# An antibody against a phage connector protein

One asparagine sat at the middle of this site, on a helix where aromatic rings from both antibody chains met. It belonged to our target, the phage gp6-like head-tail connector protein from the Bacillus cereus group.

The target sequence: MQNQQKQELEQVKLYLRIDGDEDDINLISFINAAHLYLRNAGVSCKSNDLYDLAVKIYVSLHYDDMSKAQTEKLERSLESIVVQLKYEVDL

The starting antibody Fv: VH: QVHLVQSGAEVKKPGASVKVSCKASGYTDDDYLMHWVRQAPGQRLEWMGWISTTYDSTRYSQKFQDRVTITRDTSASTAYMELSSLRSEDTAVYYCALTDLYDFGPGIDIWGQGTMVTVSS VL: DIVMTQSPDSLAVSLGERATINCKSSQNLHNSFGSPHFLAWYQQKPGQPPKLLFYWTDRRASGVPDRFSGSGSGTDFTLTISSLQAEDVAVYYCHQVSLDSNTFGGGTKVEIK

A model of the two together, with the target as the first chain:
Amino acid sequence: MQNQQKQELEQVKLYLRIDGDEDDINLISFINAAHLYLRNAGVSCKSNDLYDLAVKIYVSLHYDDMSKAQTEKLERSLESIVVQLKYEVDL
Amino acid sequence: QVHLVQSGAEVKKPGASVKVSCKASGYTDDDYLMHWVRQAPGQRLEWMGWISTTYDSTRYSQKFQDRVTITRDTSASTAYMELSSLRSEDTAVYYCALTDLYDFGPGIDIWGQGTMVTVSS
Amino acid sequence: DIVMTQSPDSLAVSLGERATINCKSSQNLHNSFGSPHFLAWYQQKPGQPPKLLFYWTDRRASGVPDRFSGSGSGTDFTLTISSLQAEDVAVYYCHQVSLDSNTFGGGTKVEIK
């Protein structure tokens, strides 16, 4: 159980290009928030690459300091991914 | 399964300090937040803070941050909560409790038996 | 800090009837871009530590009877006991869960009418 969560943390850090552990507790908090967000949006399947990308994008939106344009682009991408993930479950 | 066993009841005078211990048995290499929560007789639960078992970082409630110190001894699988400058309103049951570090959203499902601390003059 | 306000403070319900317990947070707990804040419910009987009933607002903890349900969103949350039984006499607490703050409601004492 926790080994998968440790691997998820490391994959998120790779995605964000983070080299250390000083932000690990904050990143864990954002990862937990991502899983809650996806559950509340109606996503039930956790084990696929698109889900993992959704988590990474969600964390990026809370962690990175981005322009308004960059933020809006990622938010639209996340919304599109969520629609796709919900479609897979409903079918 | 992890079990939490706390030290015995304490009677203290105002101005003293108390140090309550919490030993985890059945503990594995899993990472936790170890919480301390108290409850005065007939009153609500009050969160005091936590210590991580992995990073040794702590977080304290603003109410208690000036008087509480949470520590752990990794070699003994034991956490400690020390509350200083005791007053009569500190009379309460003190609980230790665990939450999974990586999935803390479920809240607290593993609790110690509680330690009664009585502060009387 | 987030303030959690429960209502009512006490509740007397006849056996087999519905008990409804409300919890209101001072801030929206489902903020998609802030620090995450989770909502949990506990039952506590005299001389015992709290027992977790629900987490993530409406997700049932193991061993919790079907007559209990959790619901709500944003700032307004509800614990419902659809058909009160004698063993349900207890104090019930809501709990805002996060890394940096943990706030319990004031509790709702449920009694048999």

Every structure and binding outcome here was predicted by computer, and none was measured. H: and L: mark the antibody's heavy and light chains, each numbered sequentially, and residues without a prefix are the target's.

## The helical face and the target's N-terminus

The first design combined H:D31Y with H:L101F and ranked worse than the start. In CDR-H1, H:Asp31 had made a salt bridge with Lys6 and a backbone hydrogen bond to Gln2, while H:Leu101 in CDR-H3 rested on Ile28. The model could not place the variant reliably, but lost charge pairing or added bulk may have been responsible.

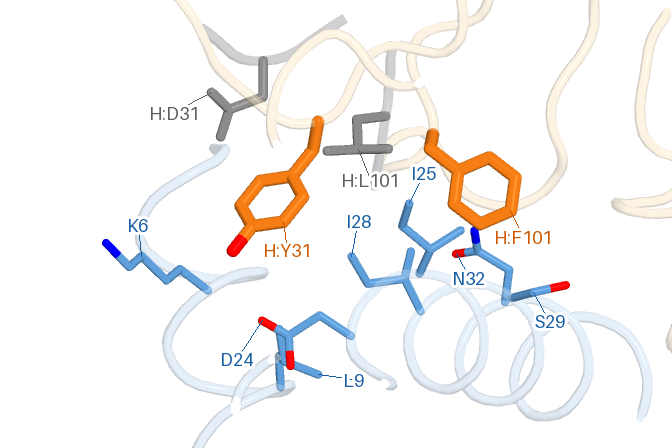
H:D31Y and H:L101F near Lys6 and Ile28, with old side chains in gray, new ones in orange and target residues in blue. These views use one predicted model apiece and draw its polar contacts as dashes; the discussion ignores those that don't recur across predictions.

L:P36R with L:F38L, both in CDR-L1, ranked far worse. L:Pro36 had lain against Ser29 and Ala33, and L:Phe38 against Asn32 and Leu36. No dependable structure emerged. A long, charged arginine probably fitted poorly against the helix, and leucine offered less surface than the ring.

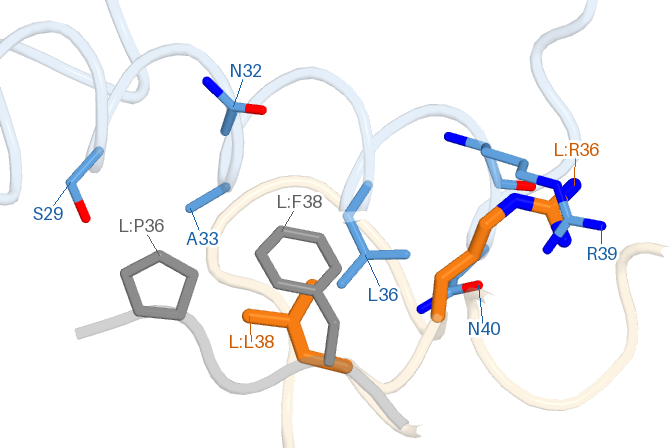
L:P36R and L:F38L, laid onto the earlier pose beside Ser29, Asn32, Ala33 and Leu36.

H:G105S with L:L99I ranked better and became the current lead. H:Ser105 in CDR-H3 only grazed Asn32, as glycine had, and L:Ile99 in CDR-L3 covered Ile25 and Ser29, as leucine had. Elsewhere, L:Trp56 gained a backbone hydrogen bond to Arg39, and L:Phe33 lost one to His62. These contacts did not clearly explain the gain.

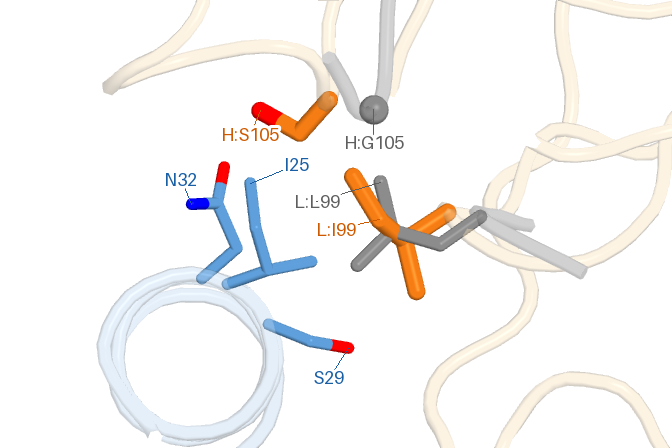
L:L99I and H:G105S with Ile25, Ser29 and Asn32.

A design carrying H:D31F and L:F33I was expected to be a weaker binder than that lead. H:Phe31 merely brushed Gln2, giving up the aspartate's backbone hydrogen bond and its salt bridge to Lys6. In CDR-L1, L:Phe33 had only skimmed His62, and isoleucine found no steady partner. The lost salt bridge seemed the likelier cost.

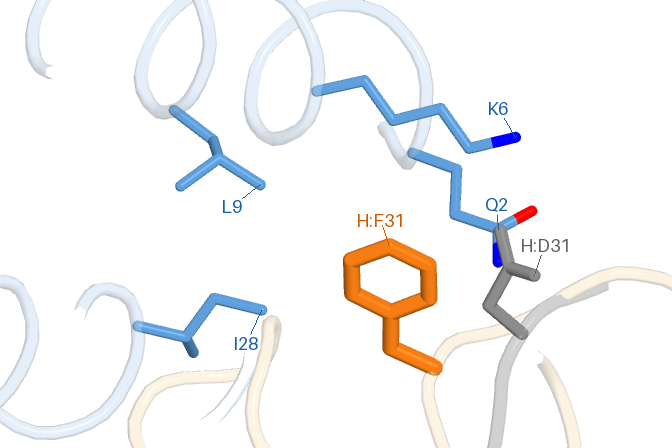
H:D31F beside Gln2 and Lys6.

H:D30Y with L:H30P was more likely to bind, by the model, and both changes were carried forward. H:Tyr30 in CDR-H1 packed against Gln2, like the aspartate before it, while L:Pro30 in CDR-L1 gave up the histidine's faint contact with Asn40. New packing appeared elsewhere: H:Tyr55 on Asp21, L:Pro36 on Phe30 and L:Phe38 on Ala33. Proline may have settled its loop against the helix, though neither change was tested alone.

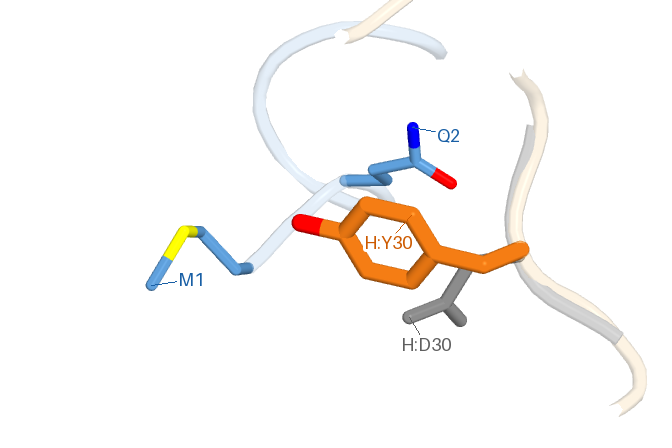
H:D30Y next to Met1 and Gln2.

## Around Asn32 and out to His62

With H:F104R and L:F38W, the design ranked far worse than the current lead. H:Phe104 in CDR-H3 had covered Ile28, Ser29 and Asn32, with a backbone hydrogen bond to Asn32. Arginine instead formed a salt bridge with Glu8 and a hydrogen bond with His35. L:Trp38 kept Leu36 but lost Asn32 and Ala33, and the hydrogen bonds from H:Tyr102 and H:Ser105 to Asn32 disappeared. Apparently the new polar contacts could not replace that network.

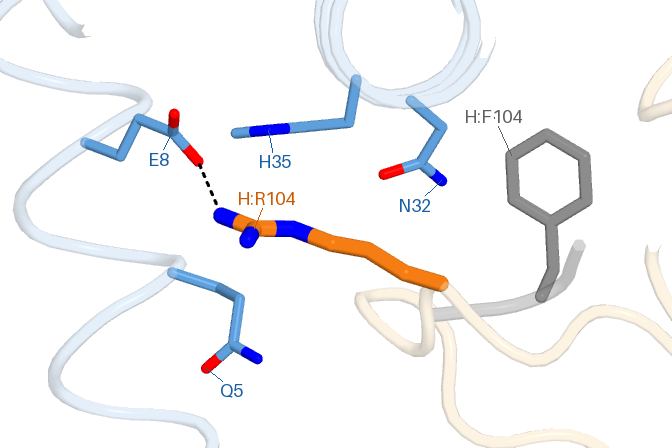
H:F104R with Glu8, Asn32 and His35, the old binder laid onto the new pose.

Changing two CDR-H3 neighbours, H:Y102T and H:D103Y, made binding much less likely, by the model. H:Tyr102 had spanned Gln2, Gln5, Lys6 and Ile28, whereas H:Asp103 hardly reached Gln5 and Asn32. The variant's placement was uncertain, but threonine was presumably too short to cover what the ring had.

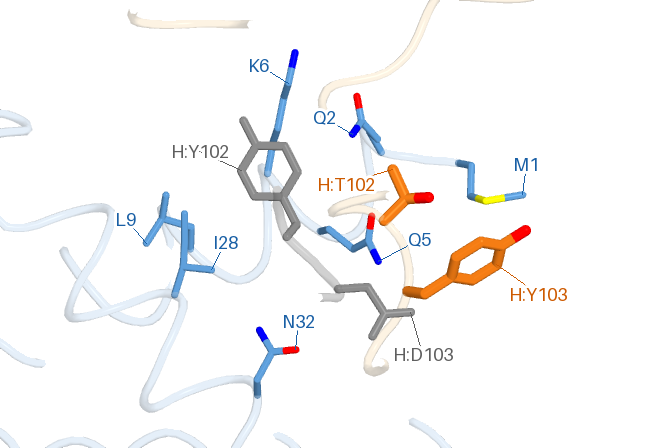
H:Y102T and H:D103Y, superimposed on the earlier pose near Gln2, Gln5, Lys6 and Ile28.

L:F38L paired with L:R59L ranked far worse. L:Leu59 in CDR-L2 still touched Arg39, without the old arginine's like charge. But L:Leu38 reached only Leu36, and H:Phe104 and H:Ser105 lost their hydrogen bonds to Asn32. Both a smaller and a larger replacement for L:Phe38 had now accompanied losses there, suggesting that its size helped seat CDR-H3.

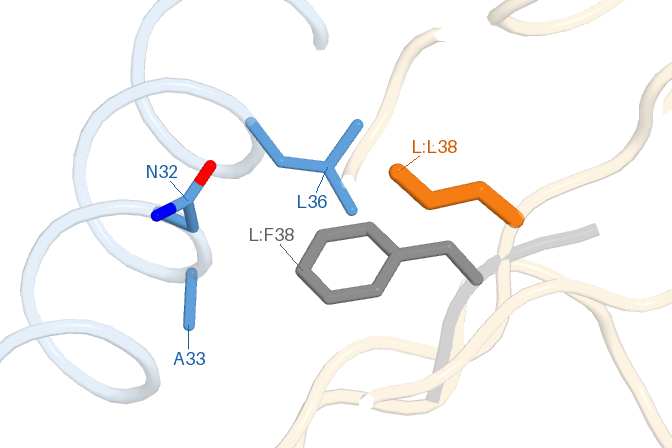
L:F38L facing Asn32, Ala33 and Leu36.

The model expected a much weaker binder from H:S57V with L:S32T. H:Ser57 in CDR-H2 had made only glancing contact with Ile25, as had L:Ser32 in CDR-L1 with His62. The variant had no trustworthy pose, and such slight contacts left the large drop unexplained.

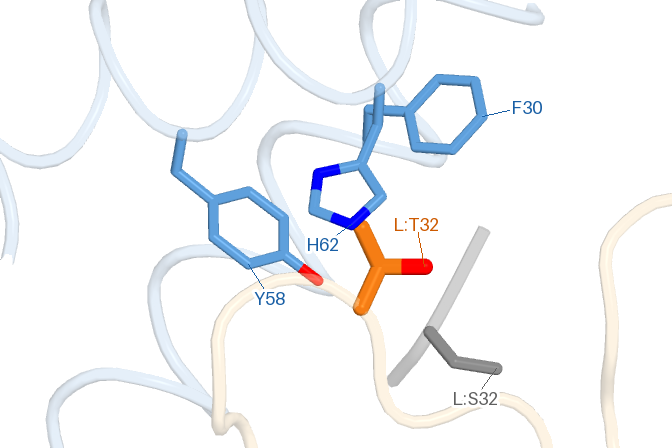
L:S32T, laid onto the earlier pose near Phe30, Tyr58 and His62.

H:S57G with H:S105H also ranked far worse. In the current lead, H:Ser105 packed against Asn32 and hydrogen-bonded to it through both backbone and side chain. Neither H:His105 nor H:Gly57 held a steady target contact, and H:Phe104 lost its hold on Asn32 too. Histidine was probably too bulky for the space that serine occupied.

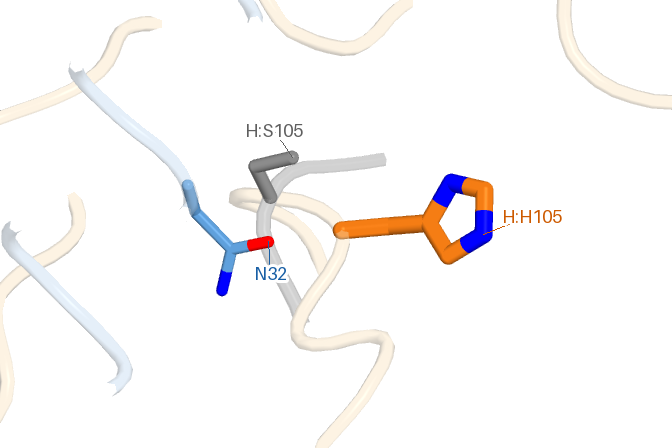
H:S105H beside Asn32.

## The flanks at Gln2, Arg39 and Ile25

The pair H:D100S and L:D58N was far less likely to bind, by the model. H:Asp100 in CDR-H3 had hydrogen-bonded to Gln2, and L:Asp58 in CDR-L2 had formed a salt bridge with Arg39. The new contacts could not be assigned with confidence. Shortening one side chain and neutralizing the other may have loosened both flanks at once.

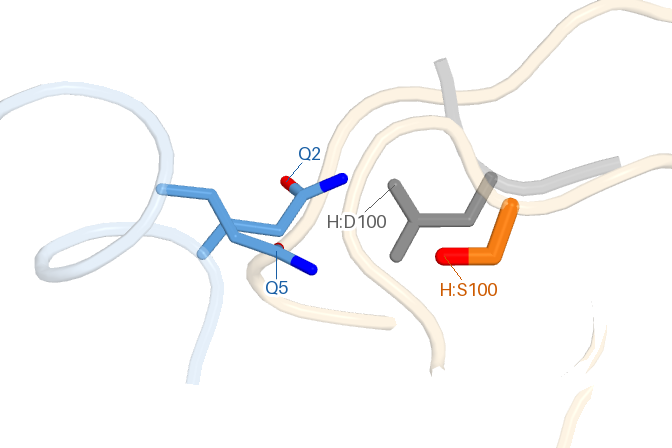
H:D100S, overlaid on the earlier pose with Gln2 and Gln5.

Next came H:Y30L with H:S57I, which ranked far worse. H:Tyr30 had leaned on Gln2, and H:Ser57 had just reached Ile25. The model found no convincing arrangement for the variant. Valine, glycine and isoleucine in place of H:Ser57 had all accompanied large drops, so serine may have supported its loop, although a second change was always present.

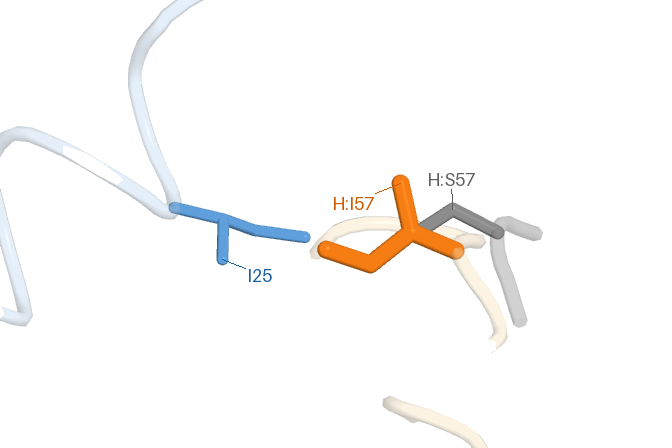
H:S57I, laid onto the earlier pose beside Ile25.

H:D31G with L:F33M was expected to be a much weaker binder. H:Asp31 had paired with Lys6, and in this lead L:Phe33 packed against His62. The variant's pose was unreliable. Still, two aromatic rings and now glycine had fared poorly in place of H:Asp31, consistent with a need for its negative charge.

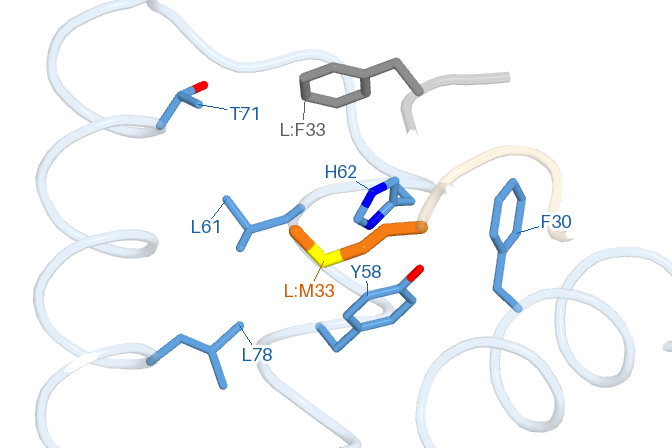
L:F33M, superimposed on the earlier pose near Tyr58, Leu61 and His62.

H:D103N with L:R59I ranked better and became the current lead. H:Asn103 stayed at the fringe of Gln5 and Asn32, like the aspartate. L:Arg59 had held a positive charge close to Arg39, and isoleucine kept the packing without it. Relief of that repulsion was a plausible reason, though H:D103N may have contributed. On that reading, the earlier L:R59L design had suffered mainly from its partner, L:F38L.

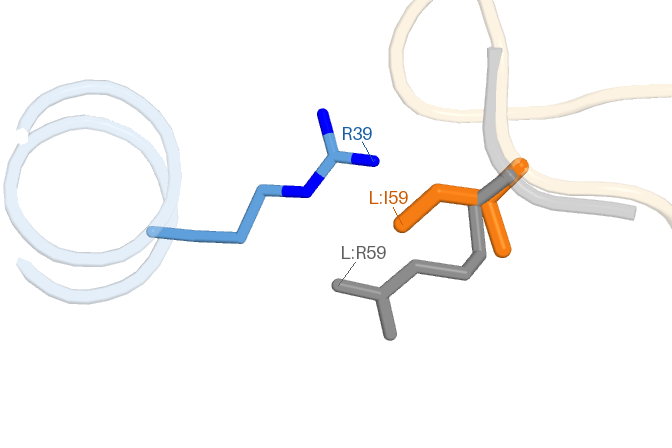
L:R59I next to Arg39.

Against this lead, H:Y102N with L:I99L ranked far worse. The first change removed the ring lying across Gln2, Gln5, Lys6 and Ile28, and the second restored the original leucine at the position facing Ile25 and Ser29. No reliable complex was predicted. Since leucine had packed there in the starting design, losing the tyrosine was the more probable cause.

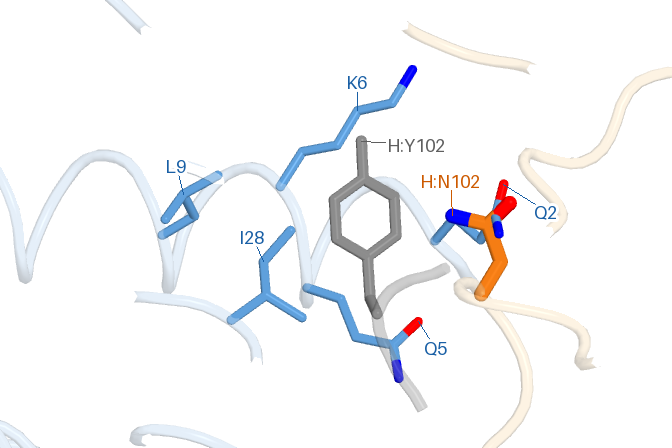
H:Y102N, overlaid on the earlier pose with Gln2, Gln5, Lys6 and Ile28.

H:Y55I with L:I99N was much less likely to bind, by the model. H:Tyr55 in CDR-H2 had covered Asp21, Asp24 and Ile25 and hydrogen-bonded to Asp24, but isoleucine retained only Ile25. L:Asn99 still touched Ile25 and traded packing on Ser29 for hydrogen bonds to Asn26 and Ser29, while CDR-H3 lost some contact with Asn32. The added bonds apparently did not repay those losses.

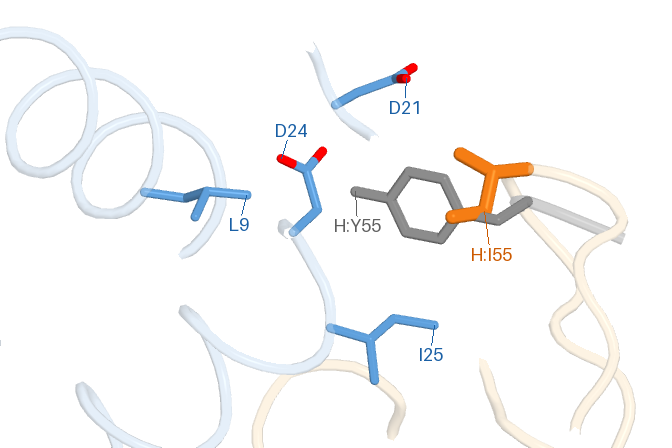
H:Y55I with Asp21, Asp24 and Ile25.

## The whole interface

The best design overall carried H:D30Y, H:D103N, H:G105S, L:H30P, L:R59I and L:L99I. It ranked far better than the start, and its interface was predicted with confidence.

Its sequence: VH: QVHLVQSGAEVKKPGASVKVSCKASGYTDYDYLMHWVRQAPGQRLEWMGWISTTYDSTRYSQKFQDRVTITRDTSASTAYMELSSLRSEDTAVYYCALTDLYNFSPGIDIWGQGTMVTVSS VL: DIVMTQSPDSLAVSLGERATINCKSSQNLPNSFGSPHFLAWYQQKPGQPPKLLFYWTDIRASGVPDRFSGSGSGTDFTLTISSLQAEDVAVYYCHQVSIDSNTFGGGTKVEIK

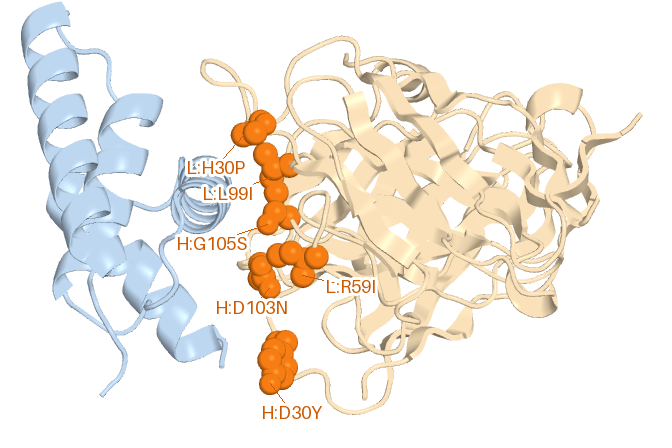
The final complex, with the target in pale blue, the binder in pale orange and side chains that differ from the start as orange spheres.

So what did this target want from a binder? Changes always came in pairs, so each preference is an inference. At the centre, the predictions favored enclosing Asn32 with hydrogen bonds from a small polar H:Ser105 and backbone hydrogen bonds at H:Tyr102 and H:Phe104. Those two rings and L:Phe38 supplied the surrounding packing, with compact L:Pro36 and hydrophobic L:Ile99 along the helix.

On the flanks, the predictions favored acids at H:Asp31 and L:Asp58 opposite Lys6 and Arg39, a hydrogen-bond acceptor at H:Asp100 for Gln2, and the ring and hydroxyl of H:Tyr55 for Asp24. Beside Arg39, they favored uncharged packing from L:Trp56 and L:Ile59. They argued against placing positive charge there, resizing the central aromatics, crowding H:Ser105, or trading fitted packing for new polar contacts.